# Designing a Minibinder Against a TetR Family Regulator: An Annotated Walk-Through

The target is a bacterial TetR family transcriptional regulator; proteins of this family typically control genes by binding DNA. The sequence used may be one domain of the full protein. The binder is an 88-residue minibinder.

Target sequence: MNSTTVPEPTSPTRRRGRPARPEAEVRHAVLQATLELLLAQGYEATTIEAVAAHAGVAKKTVYRHASNREELVGLAVREWTDGFAPQLQRDARNAQEVVPLLQDILHAVCAQALSAQAVQVFRLLATDFPGKDALLQAYLDNGIERGRALLADWLARQQQRGLLREGDPVRMARLLLAMAVAEPLRERVIGVVAEDAPVDVHLRDCVAFLAPVLQAP

Starting binder sequence: SFDLSFFFSDGSDDGDGRLSATELYAAAFAYFVQRAERGSSSGDDDEDEAELERLVDRLDFAEGNGSRSDDEVEEAQDALQRHLRSLQ

Predicted structure:
Amino acid sequence: MNSTTVPEPTSPTRRRGRPARPEAEVRHAVLQATLELLLAQGYEATTIEAVAAHAGVAKKTVYRHASNREELVGLAVREWTDGFAPQLQRDARNAQEVVPLLQDILHAVCAQALSAQAVQVFRLLATDFPGKDALLQAYLDNGIERGRALLADWLARQQQRGLLREGDPVRMARLLLAMAVAEPLRERVIGVVAEDAPVDVHLRDCVAFLAPVLQAP
Amino acid sequence: SFDLSFFFSDGSDDGDGRLSATELYAAAFAYFVQRAERGSSSGDDDEDEAELERLVDRLDFAEGNGSRSDDEVEEAQDALQRHLRSLQ
Repeated sequence: MNSTTVPEPTSPTRRRGRPARPEAEVRHAVLQATLELLLAQGYEATTIEAVAAHAGVAKKTVYRHASNREELVGLAVREWTDGFAPQLQRDARNAQEVVPLLQDILHAVCAQALSAQAVQVFRLLATDFPGKDALLQAYLDNGIERGRALLADWLARQQQRGLLREGDPVRMARLLLAMAVAEPLRERVIGVVAEDAPVDVHLRDCVAFLAPVLQAP
Repeated sequence: SFDLSFFFSDGSDDGDGRLSATELYAAAFAYFVQRAERGSSSGDDDEDEAELERLVDRLDFAEGNGSRSDDEVEEAQDALQRHLRSLQ
């Protein structure tokens, strides 16, 4: 009588004996839980304990990845820059490829940096709260500065191949990202442009302004 | 010589053409590329480049930090534009 009236479990999440999740999936879940909690509940509520609970993992699993919440946020932001890093491993084969490849790279950067989640994190960092300095530093190190370093390395490699004009690749990368990413990000943060607005026209304009000064003489 | 004429079509300060932040960054980019190709250095050139770097950093900070007022961004844009004009 008793057991046959219970419906089958309708949720696959209760299946026992599931294979262990790959470490990369667990890491991603922990980092996504960190950002979700940060954006929904704020900085103070984003404790290691709360992240573990939100991700559905043991606290020691979270500690395998990070010692504190600032490091967790830094790693989560690093996943964004990891998202576009493969594009920056590509090299142009000739001068005709350089500008189209740069445009592909800038699109990949914008896809990560202008996502709804990235805009919300940036908006949070625009406010004052206890612990902001450490969080901001983690964001800068893993996001902005890492993105600049990856692009600077790509620019330097194209220059070494004779495909771009000479110049300081670090300064060039900073200016490219300020133009292509920082301005559209600010516009979304302050609400003068919709968060999901396309960047295609903006990036074409950036490339059109820079193509004459990028190409080798 | 620096070719910034694309950004400052009449070469004067008739000023109704406030450049967007994108245009200002592009003009700064053009300056730095042209400066690096020449390789020449004088005290005045080094000072001009250092000031441009500071003004670019100021605008980038105001825009990239997200915490700054529209007035602060506008002031940074105006300062950068004035300096770029002086470099022509």

Every structure and every verdict below was computed, and no experiment stands behind either.

The site on the target was mostly helical and had two characters. One part was greasy: Met172, Leu175, Leu176, Ala178 and Met179, with Phe209, Leu210, Val213 and Leu214 nearby. The other was charged, with Arg148, Arg165, Arg171, Arg174 and Arg186 supplying positive charge and Glu183 a negative one.

The starting binder answered each part in kind. Its helix 2 carried the greasy side chains, with binder Phe29 in the middle, touching target Met172, Leu175, Leu176, Leu210, Val213 and Leu214. Binder Phe6, on helix 1, lay against target Phe209. Acidic binder residues faced the arginines: Glu37 paired with Arg165, Glu49 and Glu53 with Arg171, Asp57 with Arg174, Asp60 with Arg148, and Asp70 with Arg186.

Each variant below was built on the incumbent, the best design up to that point, and compared with it.

## 1. F7Y

This variant carried one mutation, F7Y, on helix 1 of the binder. It was predicted to stabilize the complex, and it became the incumbent.

Phe7 had made no steady contact with the target. Tyr7 lay against target Phe209, and its side chain hydrogen-bonded to that residue's backbone. The likely benefit was the added hydroxyl, which gave an aromatic side chain a polar partner as well. Two small contacts to target Glu183, from binder Ala21 and Glu63, were lost without reversing the gain.

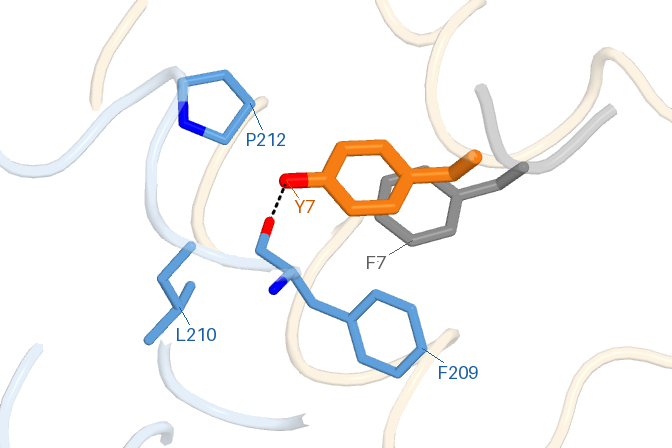
Close-up of F7Y, with the old side chain in gray, the new one in orange and target residues Phe209, Leu210 and Pro212 in blue. Here and below, any dashes link polar atoms that lie close in one sampled model; the text counts only contacts that most of the models share.

## 2. L4F + S42T

The next variant joined L4F, on helix 1, to S42T, in a loop. It underperformed the incumbent in silico, so the incumbent stayed.

Neither position touched the target before or after the change. The one recorded difference was elsewhere: binder Phe6 lost its contact with target Phe209. That may have contributed, but the contacts do not show which mutation was responsible.

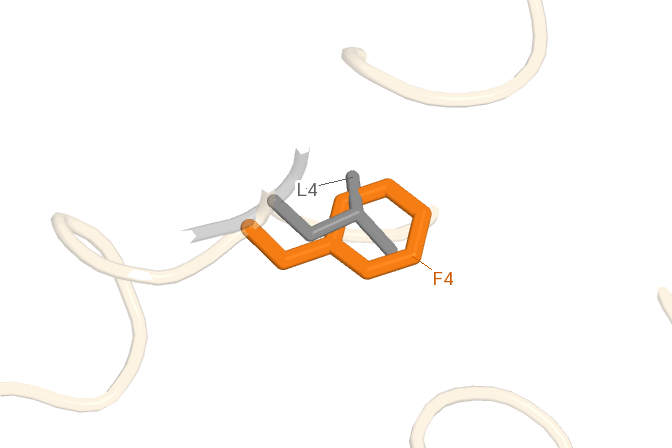
Close-up of L4F, with no target residue close enough to be drawn.

## 3. F6K + D57P

Here F6K, on helix 1, was combined with D57P, on helix 3. The variant was expected to be a far weaker binder, and the incumbent was kept.

In the incumbent, binder Phe6 rested against target Phe209 and Pro212, while binder Asp57 formed a salt bridge with target Arg174. The variant gave no trustworthy model of the complex, so its new contacts cannot be read. A plausible inference is that both mutations clashed with their surroundings: lysine put a charge beside a greasy patch, and proline took away the negative charge facing an arginine. How much each contributed is unknown.

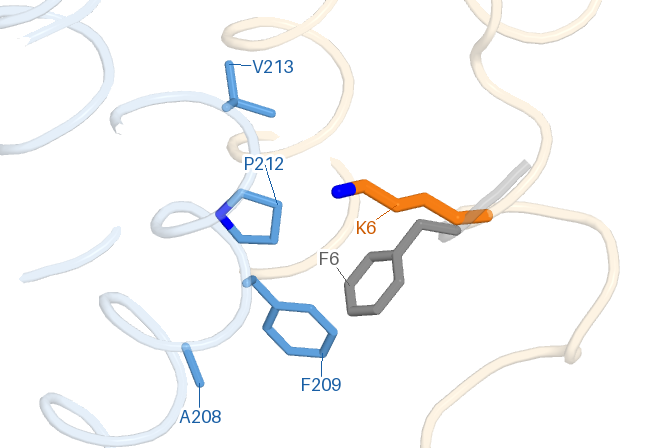
Close-up of F6K, with target residues Ala208, Phe209, Pro212 and Val213.

## 4. A26G + A36Y

Both mutations in this variant, A26G and A36Y, sat on helix 2. The modelled interface came out about even with the incumbent's, which was retained.

Position 26 grazed target Met179, Phe209 and Leu210 with either residue. At position 36, alanine had only skimmed target Glu166 and Gly167, whereas tyrosine lay firmly against both. Binder Tyr7 also gained a contact with target Val213, while binder Thr22 lost one with target Phe209. The contacts do not explain why the larger surface at position 36 brought no predicted gain here.

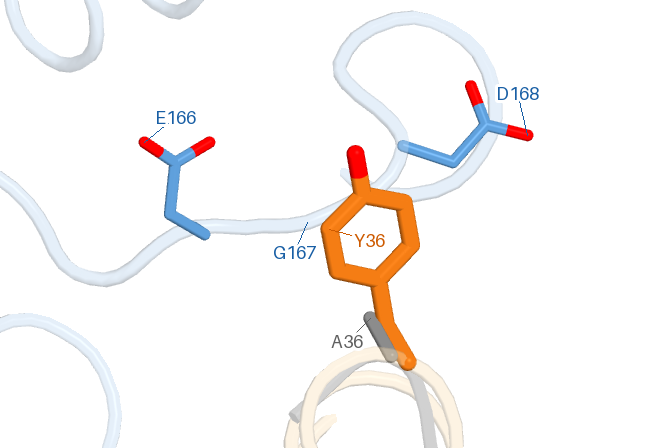
Close-up of A36Y, with target residues Glu166, Gly167 and Asp168.

## 5. D57E + D60E

This variant lengthened two acids on helix 3, through D57E and D60E. It outperformed the incumbent in silico and replaced it.

Glu57 kept the salt bridge with target Arg174 and added packing against the same residue. At position 60, the salt bridge moved: Asp60 had paired with target Arg148, while Glu60 paired with Arg174 and lay against it. Glutamate has the same charge as aspartate on a longer side chain, which probably helped both positions engage Arg174. The two mutations were not separated.

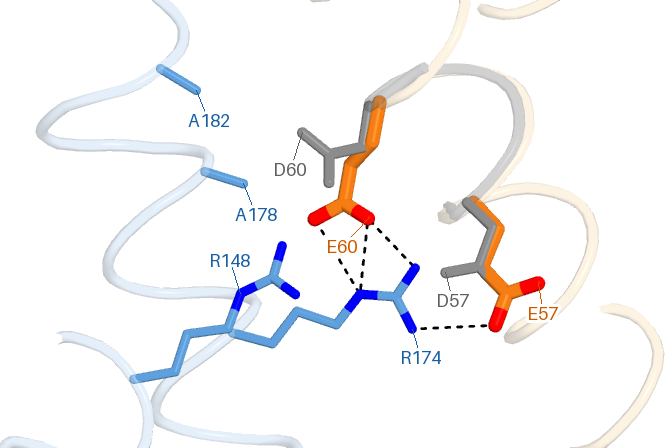
Close-up of D60E and D57E, with target residues Arg148, Arg174, Ala178 and Ala182.

## 6. A36Y + G64A

A36Y returned, this time paired with G64A on helix 3. The modelled interface improved, and the variant became the incumbent.

Tyr36 again settled against target Glu166 and Gly167, where alanine had made only light contact. Position 64 brushed target Phe122 both before and after. Binder Ala30 gained a contact with target Val213, and binder Ala26 lost one with Met179. The broad tyrosine ring may have helped by covering more of the target. Still, the same contact had appeared beside A26G without any predicted gain, so the credit cannot be given to A36Y alone.

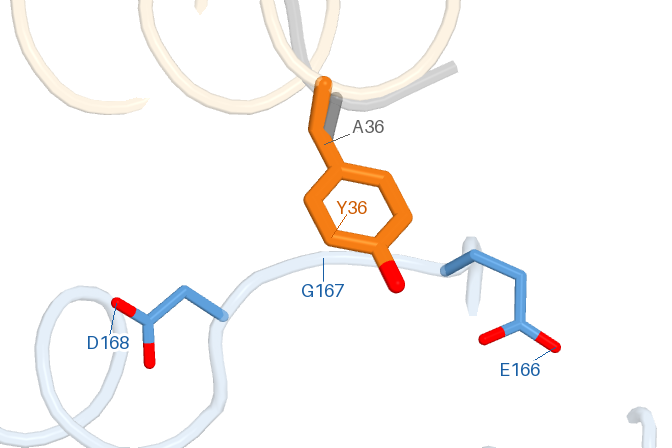
Close-up of A36Y on the new incumbent's background, with target residues Glu166, Gly167 and Asp168.

## 7. Y25L + A28V

Two helix 2 positions changed together, Y25L and A28V. The variant was predicted to destabilize the complex, and the incumbent stood.

Leu25 still touched target Ala178 and Met179, as Tyr25 had, and Val28 made fuller contact with target Leu175 than alanine did. The losses came from neighbors: binder Ala21 left Glu183, Ala30 left Val213 and Phe32 left Leu175. One inference is that altering side-chain size at the center of helix 2 disturbed the packing around it, at a cost greater than the local gain.

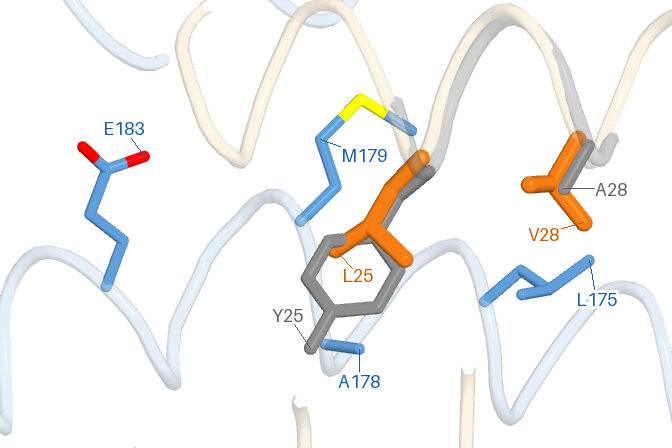
Close-up of Y25L and A28V, with target residues Leu175, Ala178, Met179 and Glu183.

## 8. E63D + N65L

This variant changed two helix 3 residues, E63D and N65L. Its predicted quality was essentially unchanged, so the incumbent was kept.

Binder Glu63 had rested against target Arg186 while sitting near the like-charged Glu183. Asp63 formed a salt bridge with Arg186 and also touched Ala182 and Glu183. Leu65 lay against target Phe122, where asparagine had only grazed Ala126. Binder Thr22 gained a hydrogen bond to Glu183, and binder Ala30 lost its contact with Val213. On contacts alone an improvement might have been expected; they do not explain its absence.

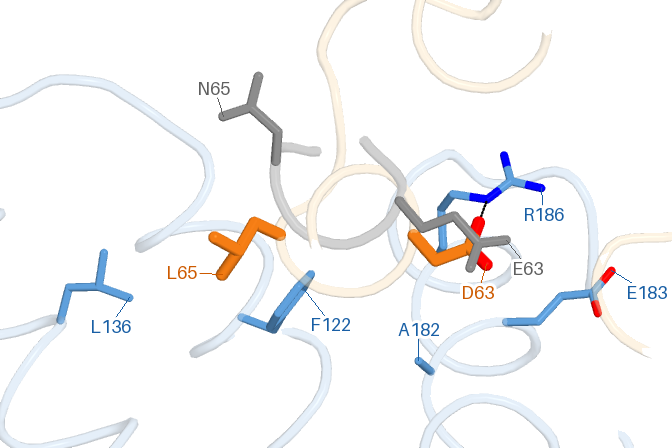
Close-up of E63D and N65L, with target residues Phe122, Leu136, Ala182, Glu183 and Arg186.

## 9. A26G + D45L

A26G appeared again, now with D45L on helix 3. The variant matched the incumbent in silico and was not carried forward.

Gly26 kept the same light touch on target Met179, Phe209 and Leu210. Leu45 grazed target Arg171, which Asp45 had not steadily contacted. Around them, binder Val33 gained Met172 and binder Glu37 packed against Arg165, but binder Thr22 lost Phe209 and binder Glu49 lost its salt bridge with Arg171. These gains and losses may have roughly cancelled.

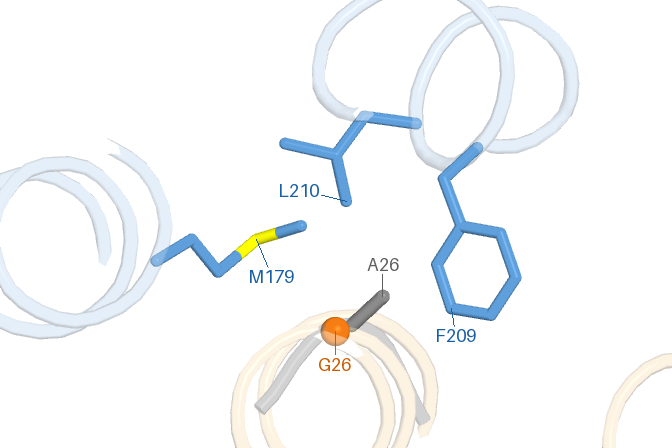
Close-up of A26G, with target residues Met179, Phe209 and Leu210.

## 10. Y25H + V73Q

Position 25 changed again, with Y25H joined to V73Q on helix 4. A much weaker binder was expected, and the incumbent remained.

Tyr25 had lain against target Ala178 and Met179, whereas Val73 had only skimmed target Arg186. The complex could not be modelled reliably, so the new contacts are unknown. Histidine is smaller and more polar than tyrosine, which may suit this greasy spot less well, but the pair does not isolate its effect.

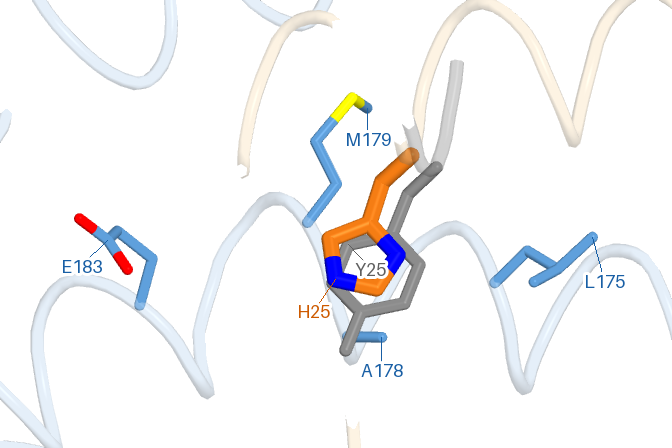
Close-up of Y25H, with target residues Leu175, Ala178, Met179 and Glu183.

## 11. A28Y + F29L

This variant altered adjacent helix 2 residues, A28Y and F29L. The modelled interface deteriorated badly, leaving the incumbent in place.

Binder Phe29 had touched six greasy target residues: Met172, Leu175, Leu176, Leu210, Val213 and Leu214. Beside it, Ala28 had barely met Leu175. With no dependable model of the new complex, the cause remains uncertain. Leucine probably filled the pocket less fully than phenylalanine, while tyrosine demanded much more room than alanine.

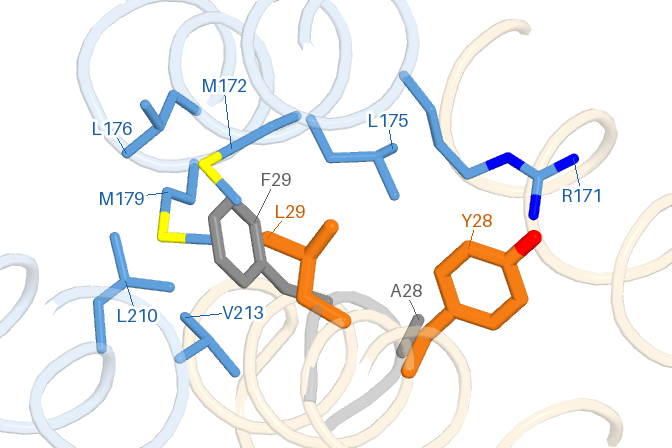
Close-up of F29L and A28Y, with target residues Arg171, Met172, Leu175, Leu176, Met179, Leu210 and Val213.

## 12. L4F + Y36A

L4F was tried again, alongside Y36A, which restored the original alanine on helix 2. The variant was expected to be a weaker binder than the incumbent and was set aside.

Position 4 still made no steady contact. Ala36 fell back to a light touch on target Glu166 and Gly167, though binder Glu37 gained packing against Arg165. The lost tyrosine surface is a reasonable partial explanation. L4F had also been present in an earlier weaker variant, however, so the blame cannot be divided.

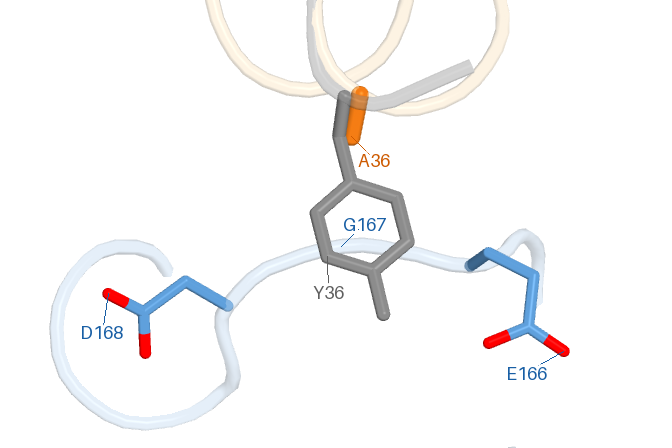
Close-up of Y36A, with target residues Glu166, Gly167 and Asp168.

## 13. V33Y + E53T

This variant combined V33Y on helix 2 with E53T on helix 3. It underperformed in silico, and the incumbent was retained.

Val33 had touched only target Arg165. Tyr33 reached Arg165, Glu166, Gly167, Met172, Val213 and Leu214, and its side chain hydrogen-bonded to the backbone of Arg165. Meanwhile, Glu53 had formed salt bridges with target Arg171 and Arg174; Thr53 kept only a hydrogen bond to Arg171. Losing that negative charge between two arginines may have outweighed the new tyrosine contacts. Binder Phe6, Thr22 and Ala30 also each lost a contact.

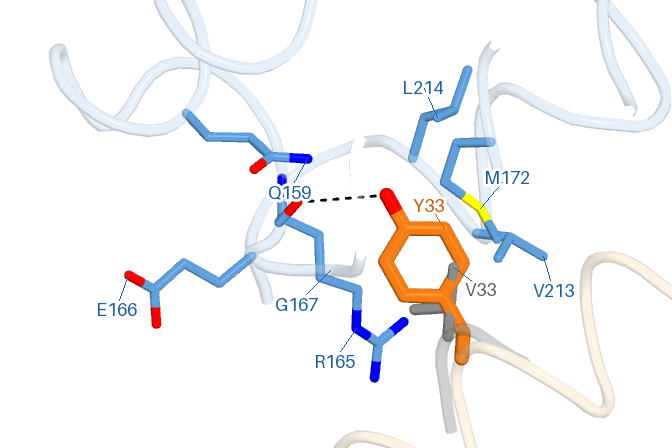
Close-up of V33Y, with target residues Gln159, Arg165, Glu166, Gly167, Met172, Val213 and Leu214.

## 14. F32M + E63P

F32M, on helix 2, was paired with E63P, on helix 3. The prediction showed no meaningful change, and the incumbent stayed.

Met32 preserved the contacts of Phe32 with target Arg171 and Leu175, as one large greasy side chain replaced another. Pro63 gave up the packing against Arg186, but also removed a negative charge from beside target Glu183. Those effects may have offset each other. Smaller shifts elsewhere went both ways.

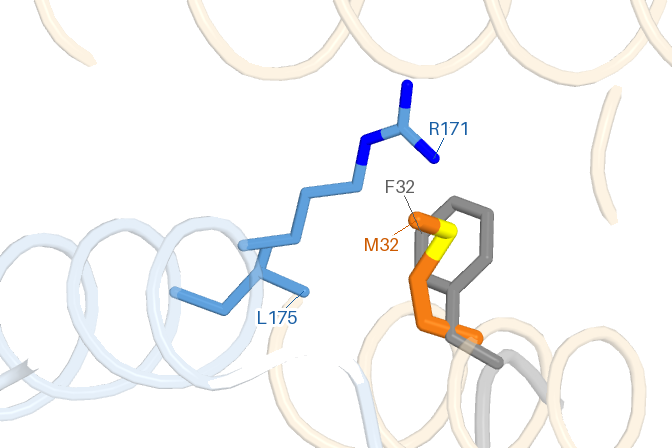
Close-up of F32M, with target residues Arg171 and Leu175.

## 15. D13A

This variant had a single loop mutation, D13A. It ranked level with the incumbent in silico, which was kept.

Neither Asp13 nor Ala13 made steady contact with the target, and no other contact changed. Distance from the interface is the simplest explanation.

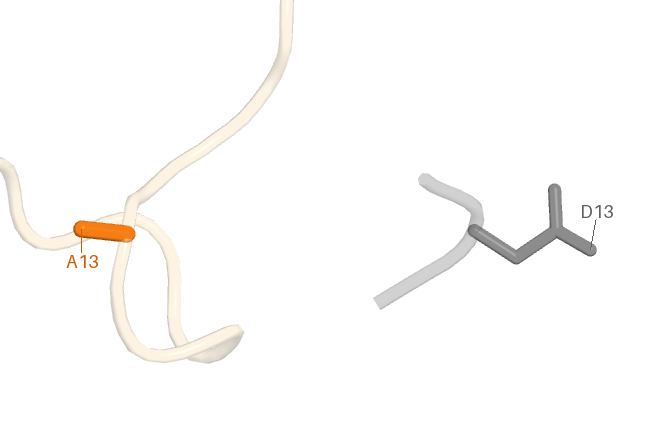
Close-up of D13A, with the old binder laid onto the new pose and no target residue close enough to be drawn.

## 16. F8L + N65W

F8L, on helix 1, was combined with N65W, on helix 3. The variant was predicted to stabilize the complex and became the incumbent.

Position 8 had no steady contact in either form. At position 65, asparagine had only grazed target Ala126, while tryptophan lay against Phe122, Leu125, Ala126, Leu136 and Tyr139. A large aromatic side chain suits such a greasy surface, so N65W was the likelier contributor, though F8L was not tested separately. Binder Ala26 also gained Met179 and Phe209, while Phe6, Ala21 and Thr22 each lost a contact.

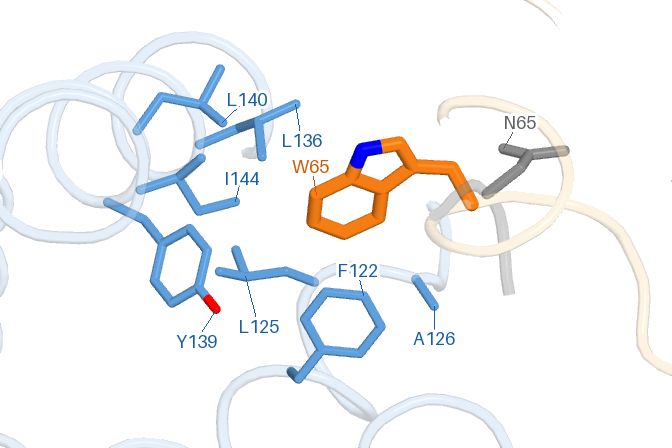
Close-up of N65W, with target residues Phe122, Leu125, Ala126, Leu136, Tyr139, Leu140 and Ile144.

## 17. A26G + A27V

Neighboring helix 2 positions changed here, A26G and A27V. The variant outperformed the incumbent in silico and took its place.

Gly26 touched target Met179 and Phe209 more lightly than alanine had. Val27 gained packing against Phe209, which Ala27 had not steadily contacted. Binder Thr22 gained Met179 and His202, and Ala28 gained Leu175. In exchange, Phe6 lost Phe209, and Tyr7 lost its hydrogen bond to that residue's backbone. Valine's larger greasy side chain may have helped, but its effect was not isolated from that of A26G.

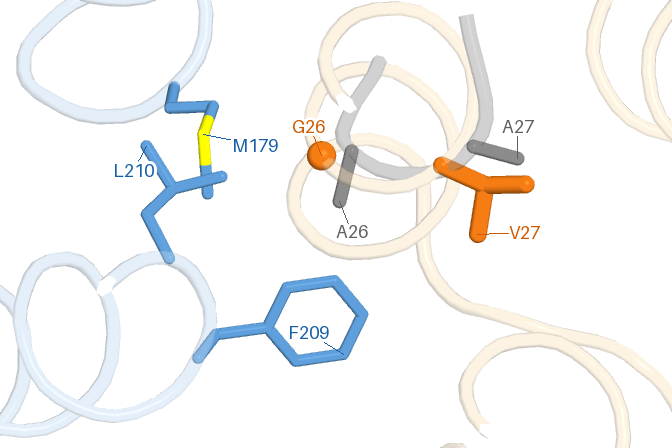
Close-up of A26G and A27V, with target residues Met179, Phe209 and Leu210.

## 18. S40E + W65L

This variant paired S40E, in a loop, with W65L on helix 3. It was predicted to destabilize the complex, so the incumbent was not replaced.

Position 40 made no steady contact in either form. Trp65 had covered target Phe122, Leu125, Ala126 and Leu136; Leu65 only grazed Ala126. Binder Glu63 lost Ala182, and the backbones of binder Ser67 and Arg68 lost hydrogen bonds to target Arg186. Leucine's smaller surface probably explains part of the decline, although S40E was present too.

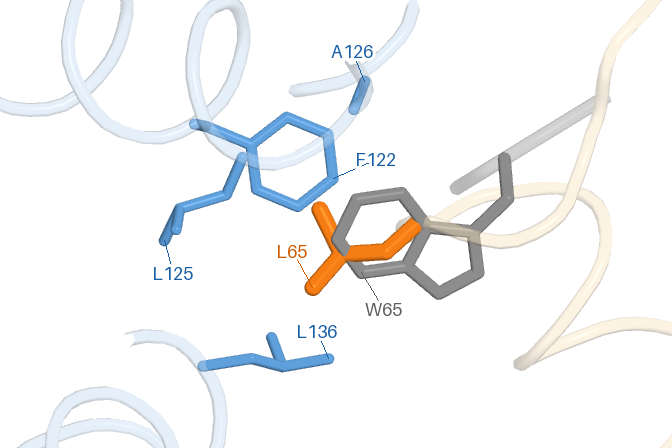
Close-up of W65L, with target residues Phe122, Leu125, Ala126 and Leu136.

## The best design

The best design overall was the A26G + A27V variant, which also carried F7Y, F8L, A36Y, D57E, D60E, G64A and N65W. It was predicted to be far better than the starting binder, with a confidently modelled interface.

Final binder sequence: SFDLSFYLSDGSDDGDGRLSATELYGVAFAYFVQRYERGSSSGDDDEDEAELERLVERLEFAEAWGSRSDDEVEEAQDALQRHLRSLQ

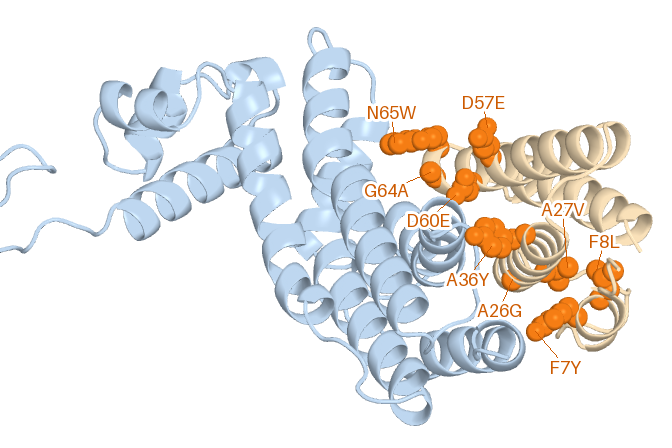
The whole final complex, with the target in pale blue, the binder in pale orange and the side chains that differ from the start shown as orange spheres.

## What this target wants from a binder

The predictions favor a greasy helix 2 set against the target's hydrophobic patch. Phe29 was its center, and the variant that shortened it fared far worse, though A28Y was also present. Tyrosine at 25 looks worth keeping, since both variants that replaced it declined. Small alanine at 28 also seems preferable, with the same caution about paired mutations. Position 32 was more forgiving: methionine kept the contacts of phenylalanine. Valine at 27 and tyrosine at 36 both added useful contacts, but neither was proven alone.

Helix 3 appears to need negative charge facing the target's arginines. Glu49 and Glu53 served Arg171, while glutamates at 57 and 60 engaged Arg174 better than the shorter aspartates did. Glu37 on helix 2 and Asp70 on helix 4 extended this pattern to Arg165 and Arg186. Position 63 tolerated several residues. At 65, the predictions favor tryptophan over leucine or asparagine, to cover Phe122, Leu125, Ala126 and Leu136.

On helix 1, tyrosine at 7 was the clearest single improvement, although its hydrogen bond was later lost while packing remained. Mutations best avoided are lysine at 6, proline at 57 and loss of acid at 53, each with the doubt that comes from paired changes. L4F also accompanied two declines that its own contacts do not explain. Extra contacts alone were no guarantee, as V33Y + E53T showed: the predictions reward greasy contact most convincingly when the charge pairs stay intact.